The target is ferritin from Agarivorans: MRFNQLNLLLEHFVSCREAMQAMYRRLELNADSERVRMLLNYLQHQERENAAHLQAFISQAKPELLDTWTDIRLEQDLLDKVAKLSKPADMTSDDVGSLALELSEQSLGLLRLAKDELTMLGARQFLANLIEHQEKRQQQMVHATHRLDDI
The starting nanobody, the first parent, is numbered sequentially along its chain: QVQLQESGGGSVQPGGSLTLSCAASGYTGFIKKIGWFRQAPGKENEGVAAIRWIGIRTTYADSVKGRFTISRDNAKDTVYLRMNSLKPEDTAIYYCASKRYGRRSRGSYDYWGQGTQVTVSS

Structure prediction before any mutation:
């Protein structure tokens, strides 16, 4: 996907968080375990909070910063992948936790790539601050899920 | 049901390079990750590398870190294993396999390809 304004890029990340919330709700409705449904409900709440924090961050930005011209292309379309996700009803808590961590890490990775493509110092610093806040929120989620991944 | 097809095996000299491909087809909606495994004559099957189907996380066996790279092309539903600085001890049949979400997997890889031979010798 190509983004020619900072505002459009930031709105894309809000949409990604909203799509993750909707995906977790779909998985919750299909899950066959109460423990898994409770975890998915927690993740829905977290993604609702993530979207609200991003919106607040955007609303506090100066309009001329949001209008910053960009030429950013992201190779991975997180929004499309989340929208197409089809998961079995028998997902485990480990499955859900590892999925949530992977999507959060991919979202942070895309933000870091976008920051590295910006040439305007004000826009770079704005994204750097946003990334720092998102990293803190991810640390809380990682702590709650306790995931180790191997081959 | 997932189907996996490996390709790219062959013979190379020590220090050479090969890239293996694993094309996934069929019902890929439940795939959690794709792994590469290898089995040398007289040895047990061992994990080489794995990549998440959704996301960016990769893992490697210690014996191949820094030499092998696993990657994915989402447009082709294909996973690659780029193997550099090959050694005679890398000689094996290499298999790709998929692991699904759900309790039925029991942590095991559920679907396996046919395998492709890699030979490293002078």
């Amino acid at each position: 996907m190509r983004f020619n304004q900072l505002n459009l890029l930031l709105e894309h990340f809000v949409s990604c968080r909203e799509a993750m919330q909707a995906m977790y709700r779909r998985l919750e409705l299909n899950a066959d375990s109460e423990r898994v449904r409770m975890l998915l409900n927690y993740l829905q709440h977290q993604e609702r909070e993530n979207a609200a924090h991003l919106q607040a961050f955007i609303s506090q930005a100066k309009p001329e910063l949001l209008d910053t011209w960009t030429d950013i292309r992201l190779e991975q379309d997180l929004l499309d992948k989340v929208a197409k996700l089809s998961k079995p009803a028998d997902m485990t808590s480990d499955d859900v936790g590892s999925l949530a961590l992977e999507l959060s890490e991919q979202s942070l990775g895309l933000l870091r790539l976008a920051k590295d493509e910006l040439t305007m110092l004000g826009a770079r610093q704005f994204l750097a601050n946003l990334i720092e806040h998102q990293e803190k929120r991810q640390q809380q989620m990682v702590h709650a899920t306790h995931r180790l991944d191997d081959i | 049901q997932v189907q996996l097809q490996e390709s790219g095996g062959g013979s190379v000299q020590p220090g050479g390079s090969l890239t293996l491909s694993c094309a996934a087809s069929g019902y890929t909606g439940f795939i959690k990750k794709i792994g590469w495994f290898r089995q040398a004559p007289g040895k047990e099957n061992e994990g080489v590398a794995a990549i998440r189907w959704i996301g960016i996380r990769t893992t490697y066996a210690d014996s191949v870190k820094g030499r092998f790279t696993i990657s994915r092309d989402n447009a082709k539903d294909t996973v690659y294993l780029r193997m550099n600085s090959l050694k005679p001890e890398d000689t094996a049949i290499y298999y790709c396999a998929s692991k699904r979400y759900g309790r039925r997997s029991r942590g095991s890889y559920d679907y396996w390809g046919q395998g492709t031979q890699v030979t490293v010798s002078s």
Every structure and every outcome described here is computed by a model; none has been measured in an experiment.

Problem: Trial 1 makes two neighbouring mutations in the binder's CDR3, Y101S and G102P. Does the pair help or hurt?

Solution: The double mutant is predicted to bind much more weakly, so the parent stays as it is. In the parent, binder Y101 packs against K87, P88, M91 and D95 of the target, and G102 makes a hydrogen bond to D95 through its own backbone. The model cannot place the variant with confidence, so its new contacts can't be read. A likely factor is that serine is too small to replace the tyrosine ring, but the two mutations are not separated.

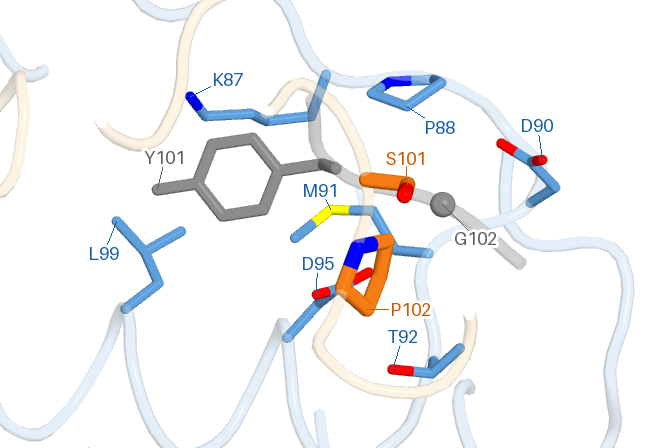
Close-up of Y101S and G102P laid onto the parent's pose, with the old side chains gray, the new ones orange, and target residues including K87, P88, M91 and D95 blue. Here and below, any dashes link polar atoms that lie close in one sampled model; the text goes by what most predictions agree on, which may be fewer bonds.

Problem: Trial 2 pairs G55V in CDR2 with G102S in CDR3. Both replace a glycine with something larger. What does the model make of them?

Solution: Computed binding goes down by a large margin, and the parent is kept. Binder G55 has only slight contact with target E102 and Q106, while G102 offers its backbone hydrogen bond to D95. No reliable pose emerges for the variant. Serine could in principle keep a backbone bond, so the contacts alone don't explain the size of the drop or say which mutation causes it.

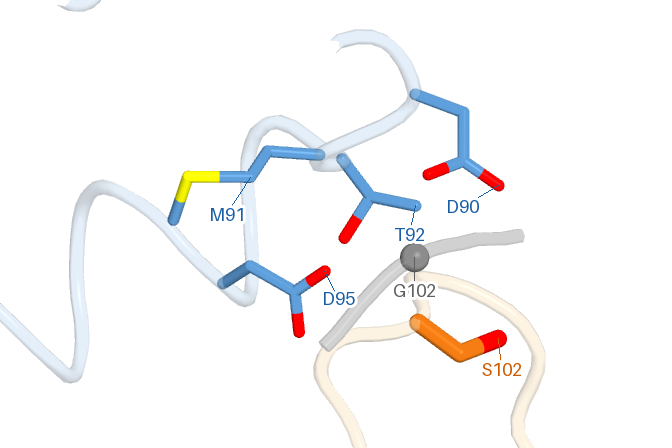
Close-up of G102S laid onto the parent's pose, with target residues D90, M91, T92 and D95.

Problem: Trial 3 is a single mutation near the end of CDR3, Y109Q. Can a polar side chain stand in for this tyrosine?

Solution: The variant underperforms the parent in silico, and heavily, so Y109 remains. That tyrosine packs on target I151. The model gives no trustworthy placement for Q109, but the mutation stands alone, so the loss belongs to it. The probable reason is that glutamine, polar and without a ring, is a poor partner for a greasy isoleucine.

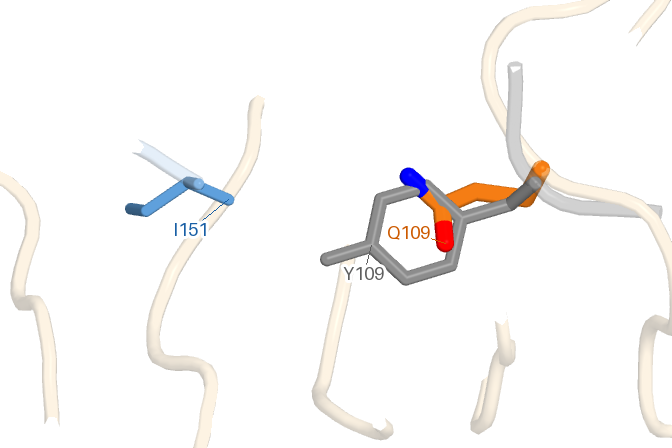
Close-up of Y109Q laid onto the parent's pose, with target residue I151.

Problem: Trial 4 changes one CDR2 residue, I56G, stripping the position of its side chain. How much does that matter?

Solution: It matters a great deal: the mutant is a far poorer predicted binder, and I56 is retained. The contact seen in the parent is a hydrogen bond from the backbone of I56 to target E102, which glycine could in principle also make. The variant's pose is too uncertain to show whether it does. Glycine makes a loop more flexible, which may be part of the cost.

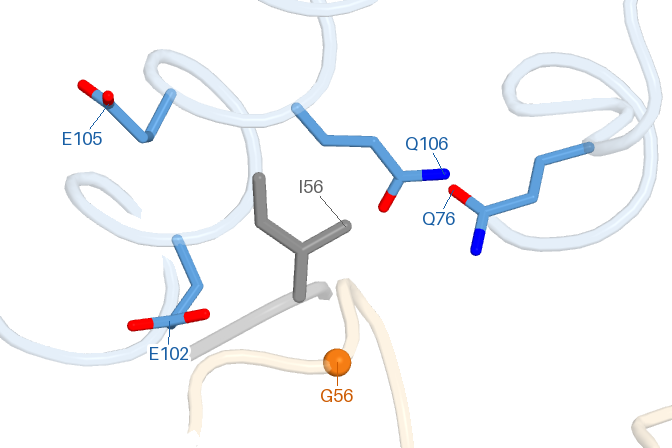
Close-up of I56G laid onto the parent's pose, with target residues Q76, E102, E105 and Q106.

Problem: Trial 5 alters two CDR2 positions together, R52V and I54D. One loses a charge and the other gains one. Where does the prediction go?

Solution: Far down: the pair is predicted to bind much more weakly, and neither mutation is carried forward. In the parent, R52 hydrogen-bonds to target S98 and packs on S98 and E102, while I54 lies lightly against K81, L85, E102 and L103. The variant's own contacts are unresolved. Valine can't hydrogen-bond through its side chain as arginine does, a plausible part of the loss, though I54D may contribute just as much.

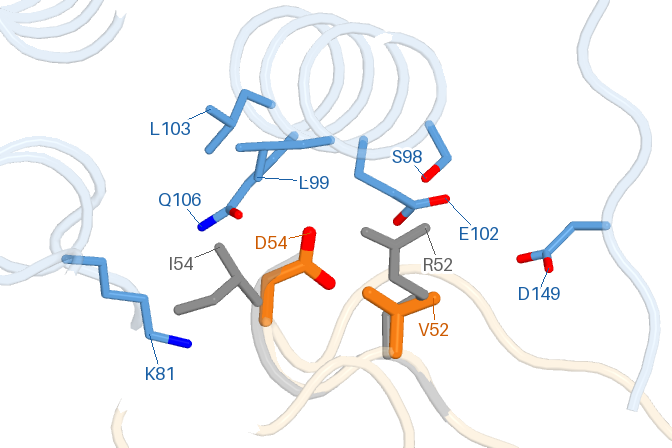
Close-up of R52V and I54D laid onto the parent's pose, with target residues including K81, S98, E102 and L103.

Problem: Trial 6 combines G55L in CDR2 with Y101K in CDR3. Does a greasy side chain at one site and a positive charge at the other improve the parent?

Solution: No. The double mutant is a poorer predicted binder, by a plain margin, and the parent stands. Y101 packs on target K87, P88, M91 and D95, whereas G55 has little contact with E102 and Q106. The model is unsure how the variant sits. Lysine lacks tyrosine's aromatic surface and would bring a positive charge near K87, which may hurt, but G55L could share the blame.

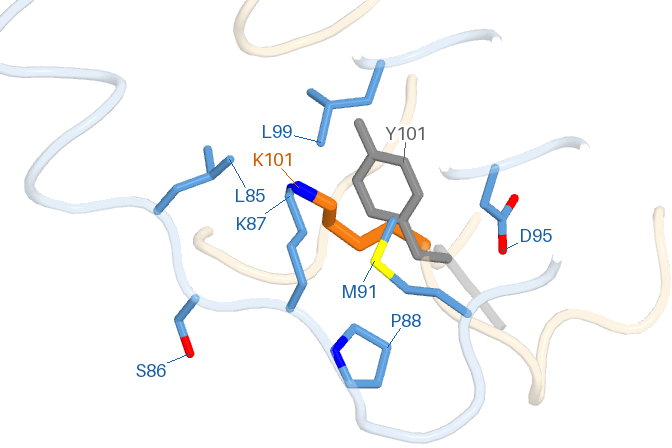
Close-up of Y101K laid onto the parent's pose, with target residues including K87, P88, M91 and D95.

Problem: Trial 7 returns to position 56 in CDR2 with I56H. Is a polar ring acceptable here?

Solution: By the model's account it is not: computed binding falls steeply, and I56 stays in the parent. The parent's backbone hydrogen bond from this residue to target E102 can't be checked in the variant, which has no dependable pose. Histidine can hydrogen-bond to acids such as E102 and E105, so the result is not obvious from the contacts, and they leave it unexplained.

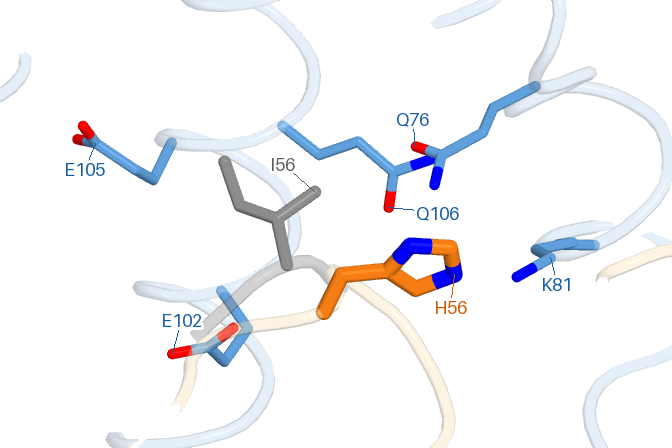
Close-up of I56H laid onto the parent's pose, with target residues K81, Q76, E102, E105 and Q106.

Problem: Trial 8 replaces two glycines, G29D in CDR1 and G55H in CDR2. What follows?

Solution: The variant outperforms the parent in silico by a plain margin, so both mutations are carried forward. G29 and G55 had made only slight contact. Now the backbone of D29 hydrogen-bonds to target K87, and H55 packs on E102, E105 and Q106. Nearby, R52 gains a hydrogen bond to the backbone of L148 and I54 a backbone bond to K81, while I56 loses its backbone bond to E102. An acid close to the positively charged K87 is plausibly favourable, but the gain can't be divided between the two mutations.

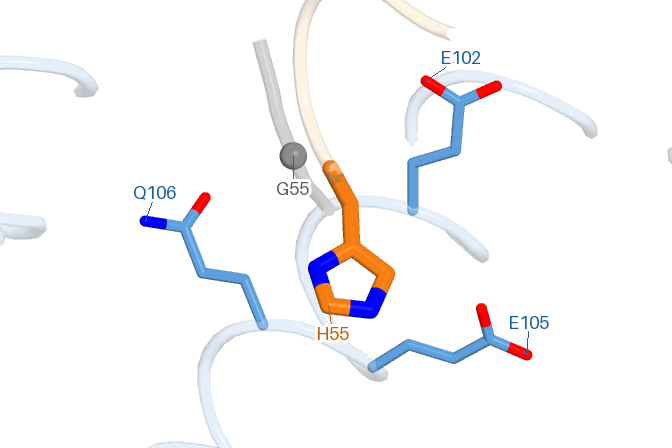
Close-up of G55H, with target residues E102, E105 and Q106.

Problem: Trial 9 works on the new parent with R52H and H55G, both in CDR2. The second restores the original glycine. Is that a step back?

Solution: It is a step forward: the pair is predicted to bind more tightly, and it becomes the parent, now carrying G29D and R52H relative to the start. R52 had a salt bridge with target E102, packing on E102 and L148, and a hydrogen bond to the backbone of L148. H52 packs on E102 and hydrogen-bonds to D149 instead. The packing of H55 is gone, but K33 gains a salt bridge with D149, I56 regains its backbone bond to E102, and R57 packs on L101. Histidine probably suits the site because it is smaller than arginine yet can still hydrogen-bond to an acid. H55G may also help.

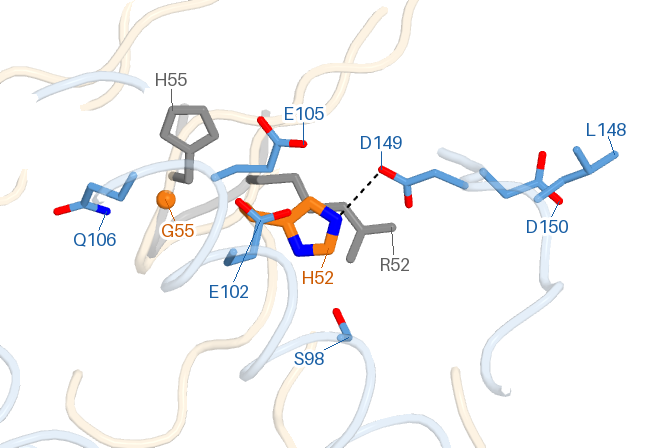
Close-up of R52H and H55G, with target residues including E102, L148, D149 and D150.

Problem: Trial 10 tries G55N in CDR2 alongside R100L in CDR3. Does the parent gain from either?

Solution: Together they make a much poorer predicted binder, and both are dropped. Before the change, G55 lies lightly against target E102 and Q106, and R100 is near P88 and D90 without strong contact. The variant's pose is not reliable. Leucine removes a positive charge close to the acidic D90, a possible cost, but such light contacts don't account for so large a fall.

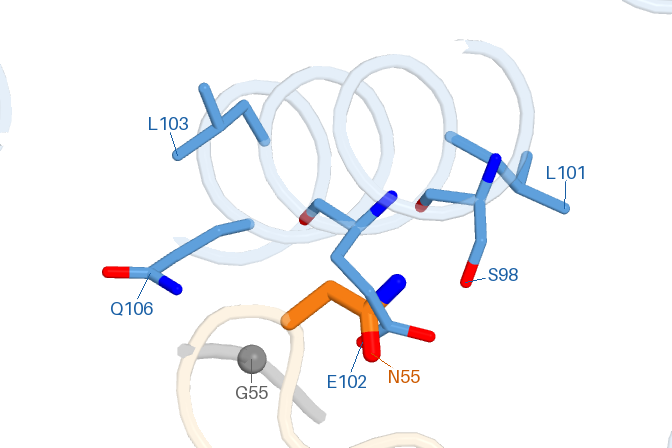
Close-up of G55N laid onto the parent's pose, with target residues S98, L101, E102, L103 and Q106.

Problem: Trial 11 joins F30I in CDR1 with I56S in CDR2. How does a smaller side chain at each site fare?

Solution: Computed binding is essentially unchanged, and the parent is kept. F30 packs on target S86, K87 and P88; I30 keeps only P88. S56 preserves the backbone hydrogen bond to E102, and I54 picks up packing on K87. Isoleucine is still nonpolar, which may be why it holds on to the proline, though the pair could also hide two opposing effects.

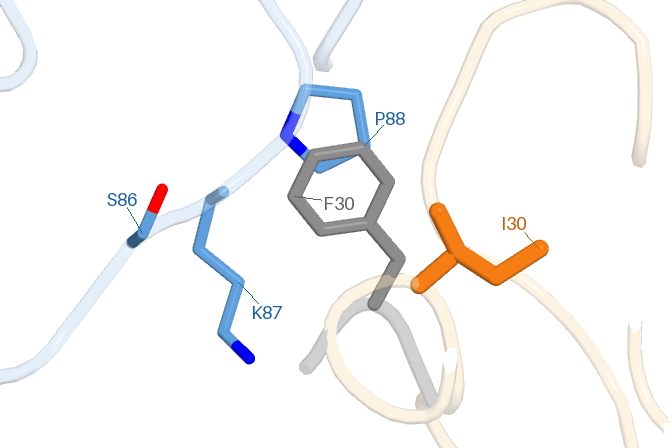
Close-up of F30I, with target residues S86, K87 and P88.

Problem: Trial 12 mutates F30L in CDR1 and Y101D in CDR3. What does the model predict for this combination?

Solution: The variant underperforms in silico by a wide margin, leaving the parent in place. The parent's F30 rests on target S86, K87 and P88, and its Y101 on K87, P88, M91 and D95. How the mutant would sit is unclear. Aspartate has no ring and would place a negative charge near the acidic D95, a likely penalty, although F30L is not tested separately.

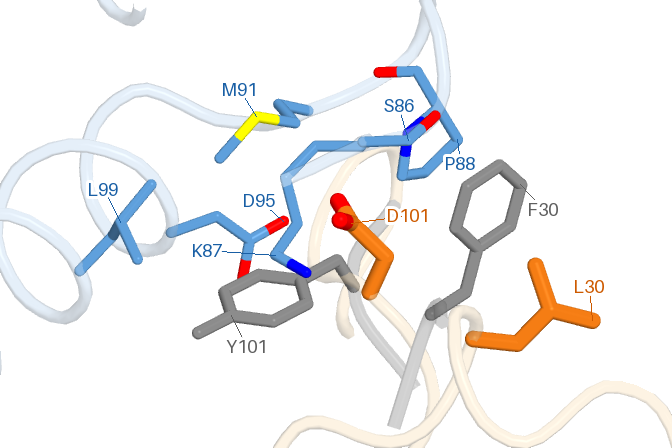
Close-up of Y101D and F30L laid onto the parent's pose, with target residues including K87, P88, M91 and D95.

Problem: Trial 13 makes one mutation in CDR2, I56P. How does proline compare with isoleucine here?

Solution: Proline is a far better predicted binder, and I56P joins G29D and R52H in the parent. Where I56 offered a backbone hydrogen bond to target E102, P56 packs on E102, E105 and Q106. K32 loses a salt bridge with D94 along the way. Because this mutation is alone, the gain is its own. The added packing is the probable source, perhaps helped by proline's stiffness in a loop.

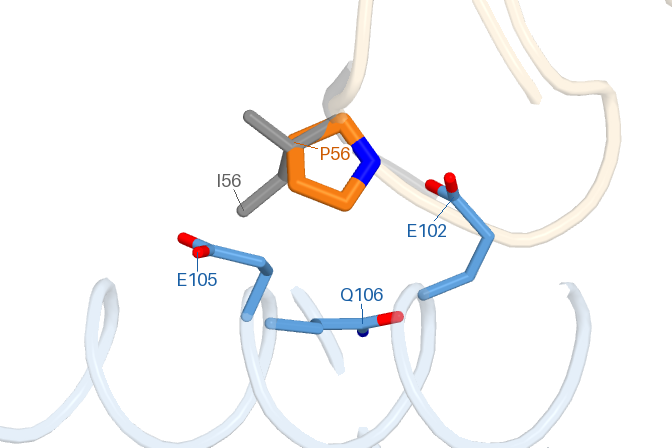
Close-up of I56P, with target residues E102, E105 and Q106.

Problem: Trial 14 places a large aromatic beside that proline with G55Y. Does more side chain mean a better binder?

Solution: Not in this prediction: computed binding goes down plainly, and G55 stays. Y55 does gain packing on target E102, E105 and Q106 and a backbone hydrogen bond to E102, and I54 also gains contacts with E102. In exchange, P56 loses its packing on E102 and E105, and K33 loses its salt bridge with D149. The bulky tyrosine seems to displace contacts worth more than those it brings.

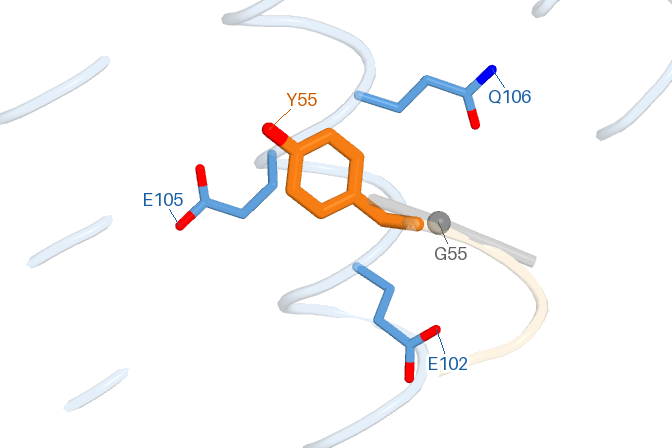
Close-up of G55Y, with target residues E102, E105 and Q106.

Problem: Trial 15 pairs F30Q in CDR1 with R57T in CDR2. Can these two uncharged polar residues do the work?

Solution: The pair is predicted to bind more weakly, by a plain margin, and the parent is unchanged. Q30 has no lasting contact where F30 packed on target S86, K87 and P88. T57 still hydrogen-bonds to E102, but the salt bridges of R57 with E102 and D149 are gone, as is its packing. H52 and I54 each lose a hydrogen bond, to E102 and K81, while K32 gains a salt bridge with D94. Losing a positive charge among acids probably costs binding, though F30Q may share in it.

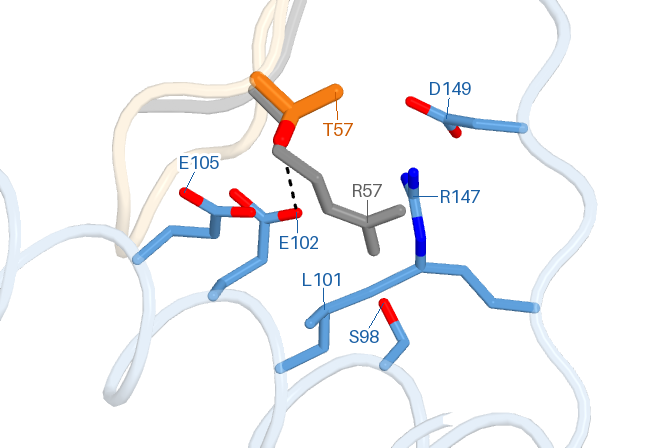
Close-up of R57T, with target residues including L101, E102, R147 and D149.

Problem: Trial 16 combines F30V in CDR1 with Y101R in CDR3. Is this exchange of two aromatics favourable?

Solution: The model scores it as a much poorer predicted binder, so both aromatics remain in the parent. F30 packs on target S86, K87 and P88, and Y101 on K87, P88, M91 and D95. The mutant can't be positioned confidently. Arginine could attract D95 but would repel K87, and neither side chain is aromatic. Losing both rings is a reasonable explanation, without showing which counts more.

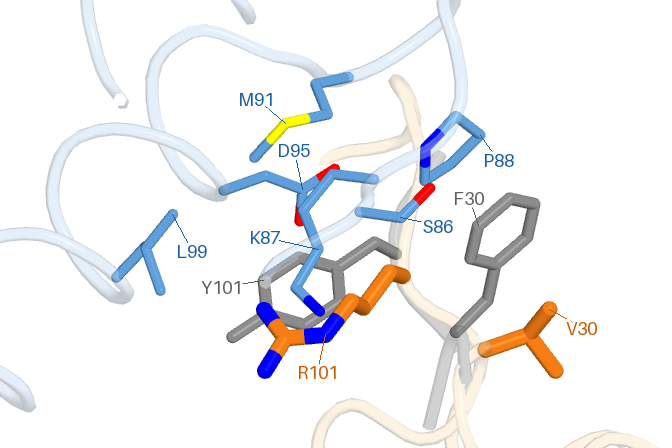
Close-up of Y101R and F30V laid onto the parent's pose, with target residues including S86, K87, P88 and D95.

Problem: Trial 17 tests F30E in CDR1 with Y101S in CDR3. Could an acid near K87 make up for a smaller residue at 101?

Solution: Apparently not, since computed binding drops sharply and the parent is retained. E30 only grazes target P88, and S101 keeps packing on D95 alone, losing K87, P88 and M91. The damage extends further: T59 loses a hydrogen bond to D149, R103 its packing on T92, and R104 a backbone bond to D90. The likely reason is lost aromatic surface, with the two mutations again inseparable.

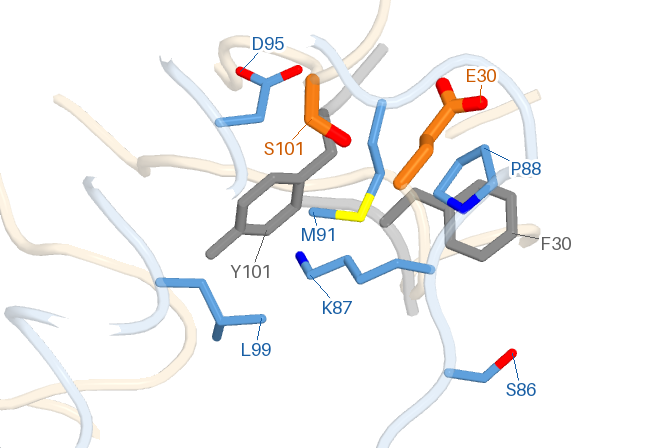
Close-up of Y101S and F30E, with target residues including S86, K87, P88, M91 and D95.

The overall best design is the one from trial 13, which carries G29D, R52H and I56P and is predicted to bind far more tightly than the start: QVQLQESGGGSVQPGGSLTLSCAASGYTDFIKKIGWFRQAPGKENEGVAAIHWIGPRTTYADSVKGRFTISRDNAKDTVYLRMNSLKPEDTAIYYCASKRYGRRSRGSYDYWGQGTQVTVSS

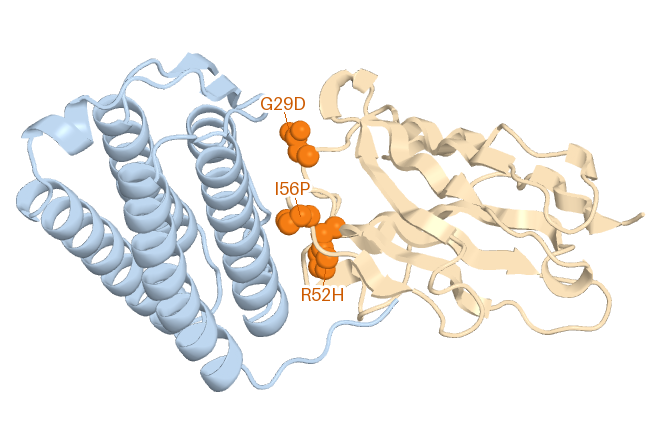
The whole final complex, target pale blue and binder pale orange, with the side chains that differ from the start as orange spheres.

What does this target want from a binder, as far as the predictions go? Around K87, P88 and M91 they favor aromatic residues. Y101 is the clearest case: serine, lysine, aspartate and arginine all come with losses, though always beside a second mutation. F30 packs on the same patch, where isoleucine appears tolerable and the polar or charged replacements came only in losing pairs. At I151, tyrosine is favored at position 109, and the single change to glutamine is heavily penalized.

The acidic stretch of E102, E105 and D149 favors positive or hydrogen-bonding side chains. R57 bridges E102 and D149, K33 reaches D149, and H52 bonds to both acids. Over in CDR3, R103 pairs with D32 and K32 with D95. Valine at 52 and threonine at 57 each appeared in weaker pairs, so keeping polar reach at 52 and charge at 57 is sensible but not proven position by position.

Position 56 is the most sensitive single site tested. Proline is strongly favored, glycine and histidine are strongly disfavored, and serine came out neutral in a pair. Next to it, glycine at 55 is the safest choice: tyrosine alone costs binding, and valine, leucine and asparagine came only in losing pairs. Histidine there was part of one gain, but going back to glycine was part of another. Aspartate at 29, near K87, is favored with similar doubt, since it was tested only with G55H.

The main things to avoid are trading CDR3's tyrosines for small or charged residues, disturbing G102, whose two replacements both came in heavily losing pairs, and adding bulk at 55 just to gain contacts. More contact at one residue can cost better contacts at its neighbours.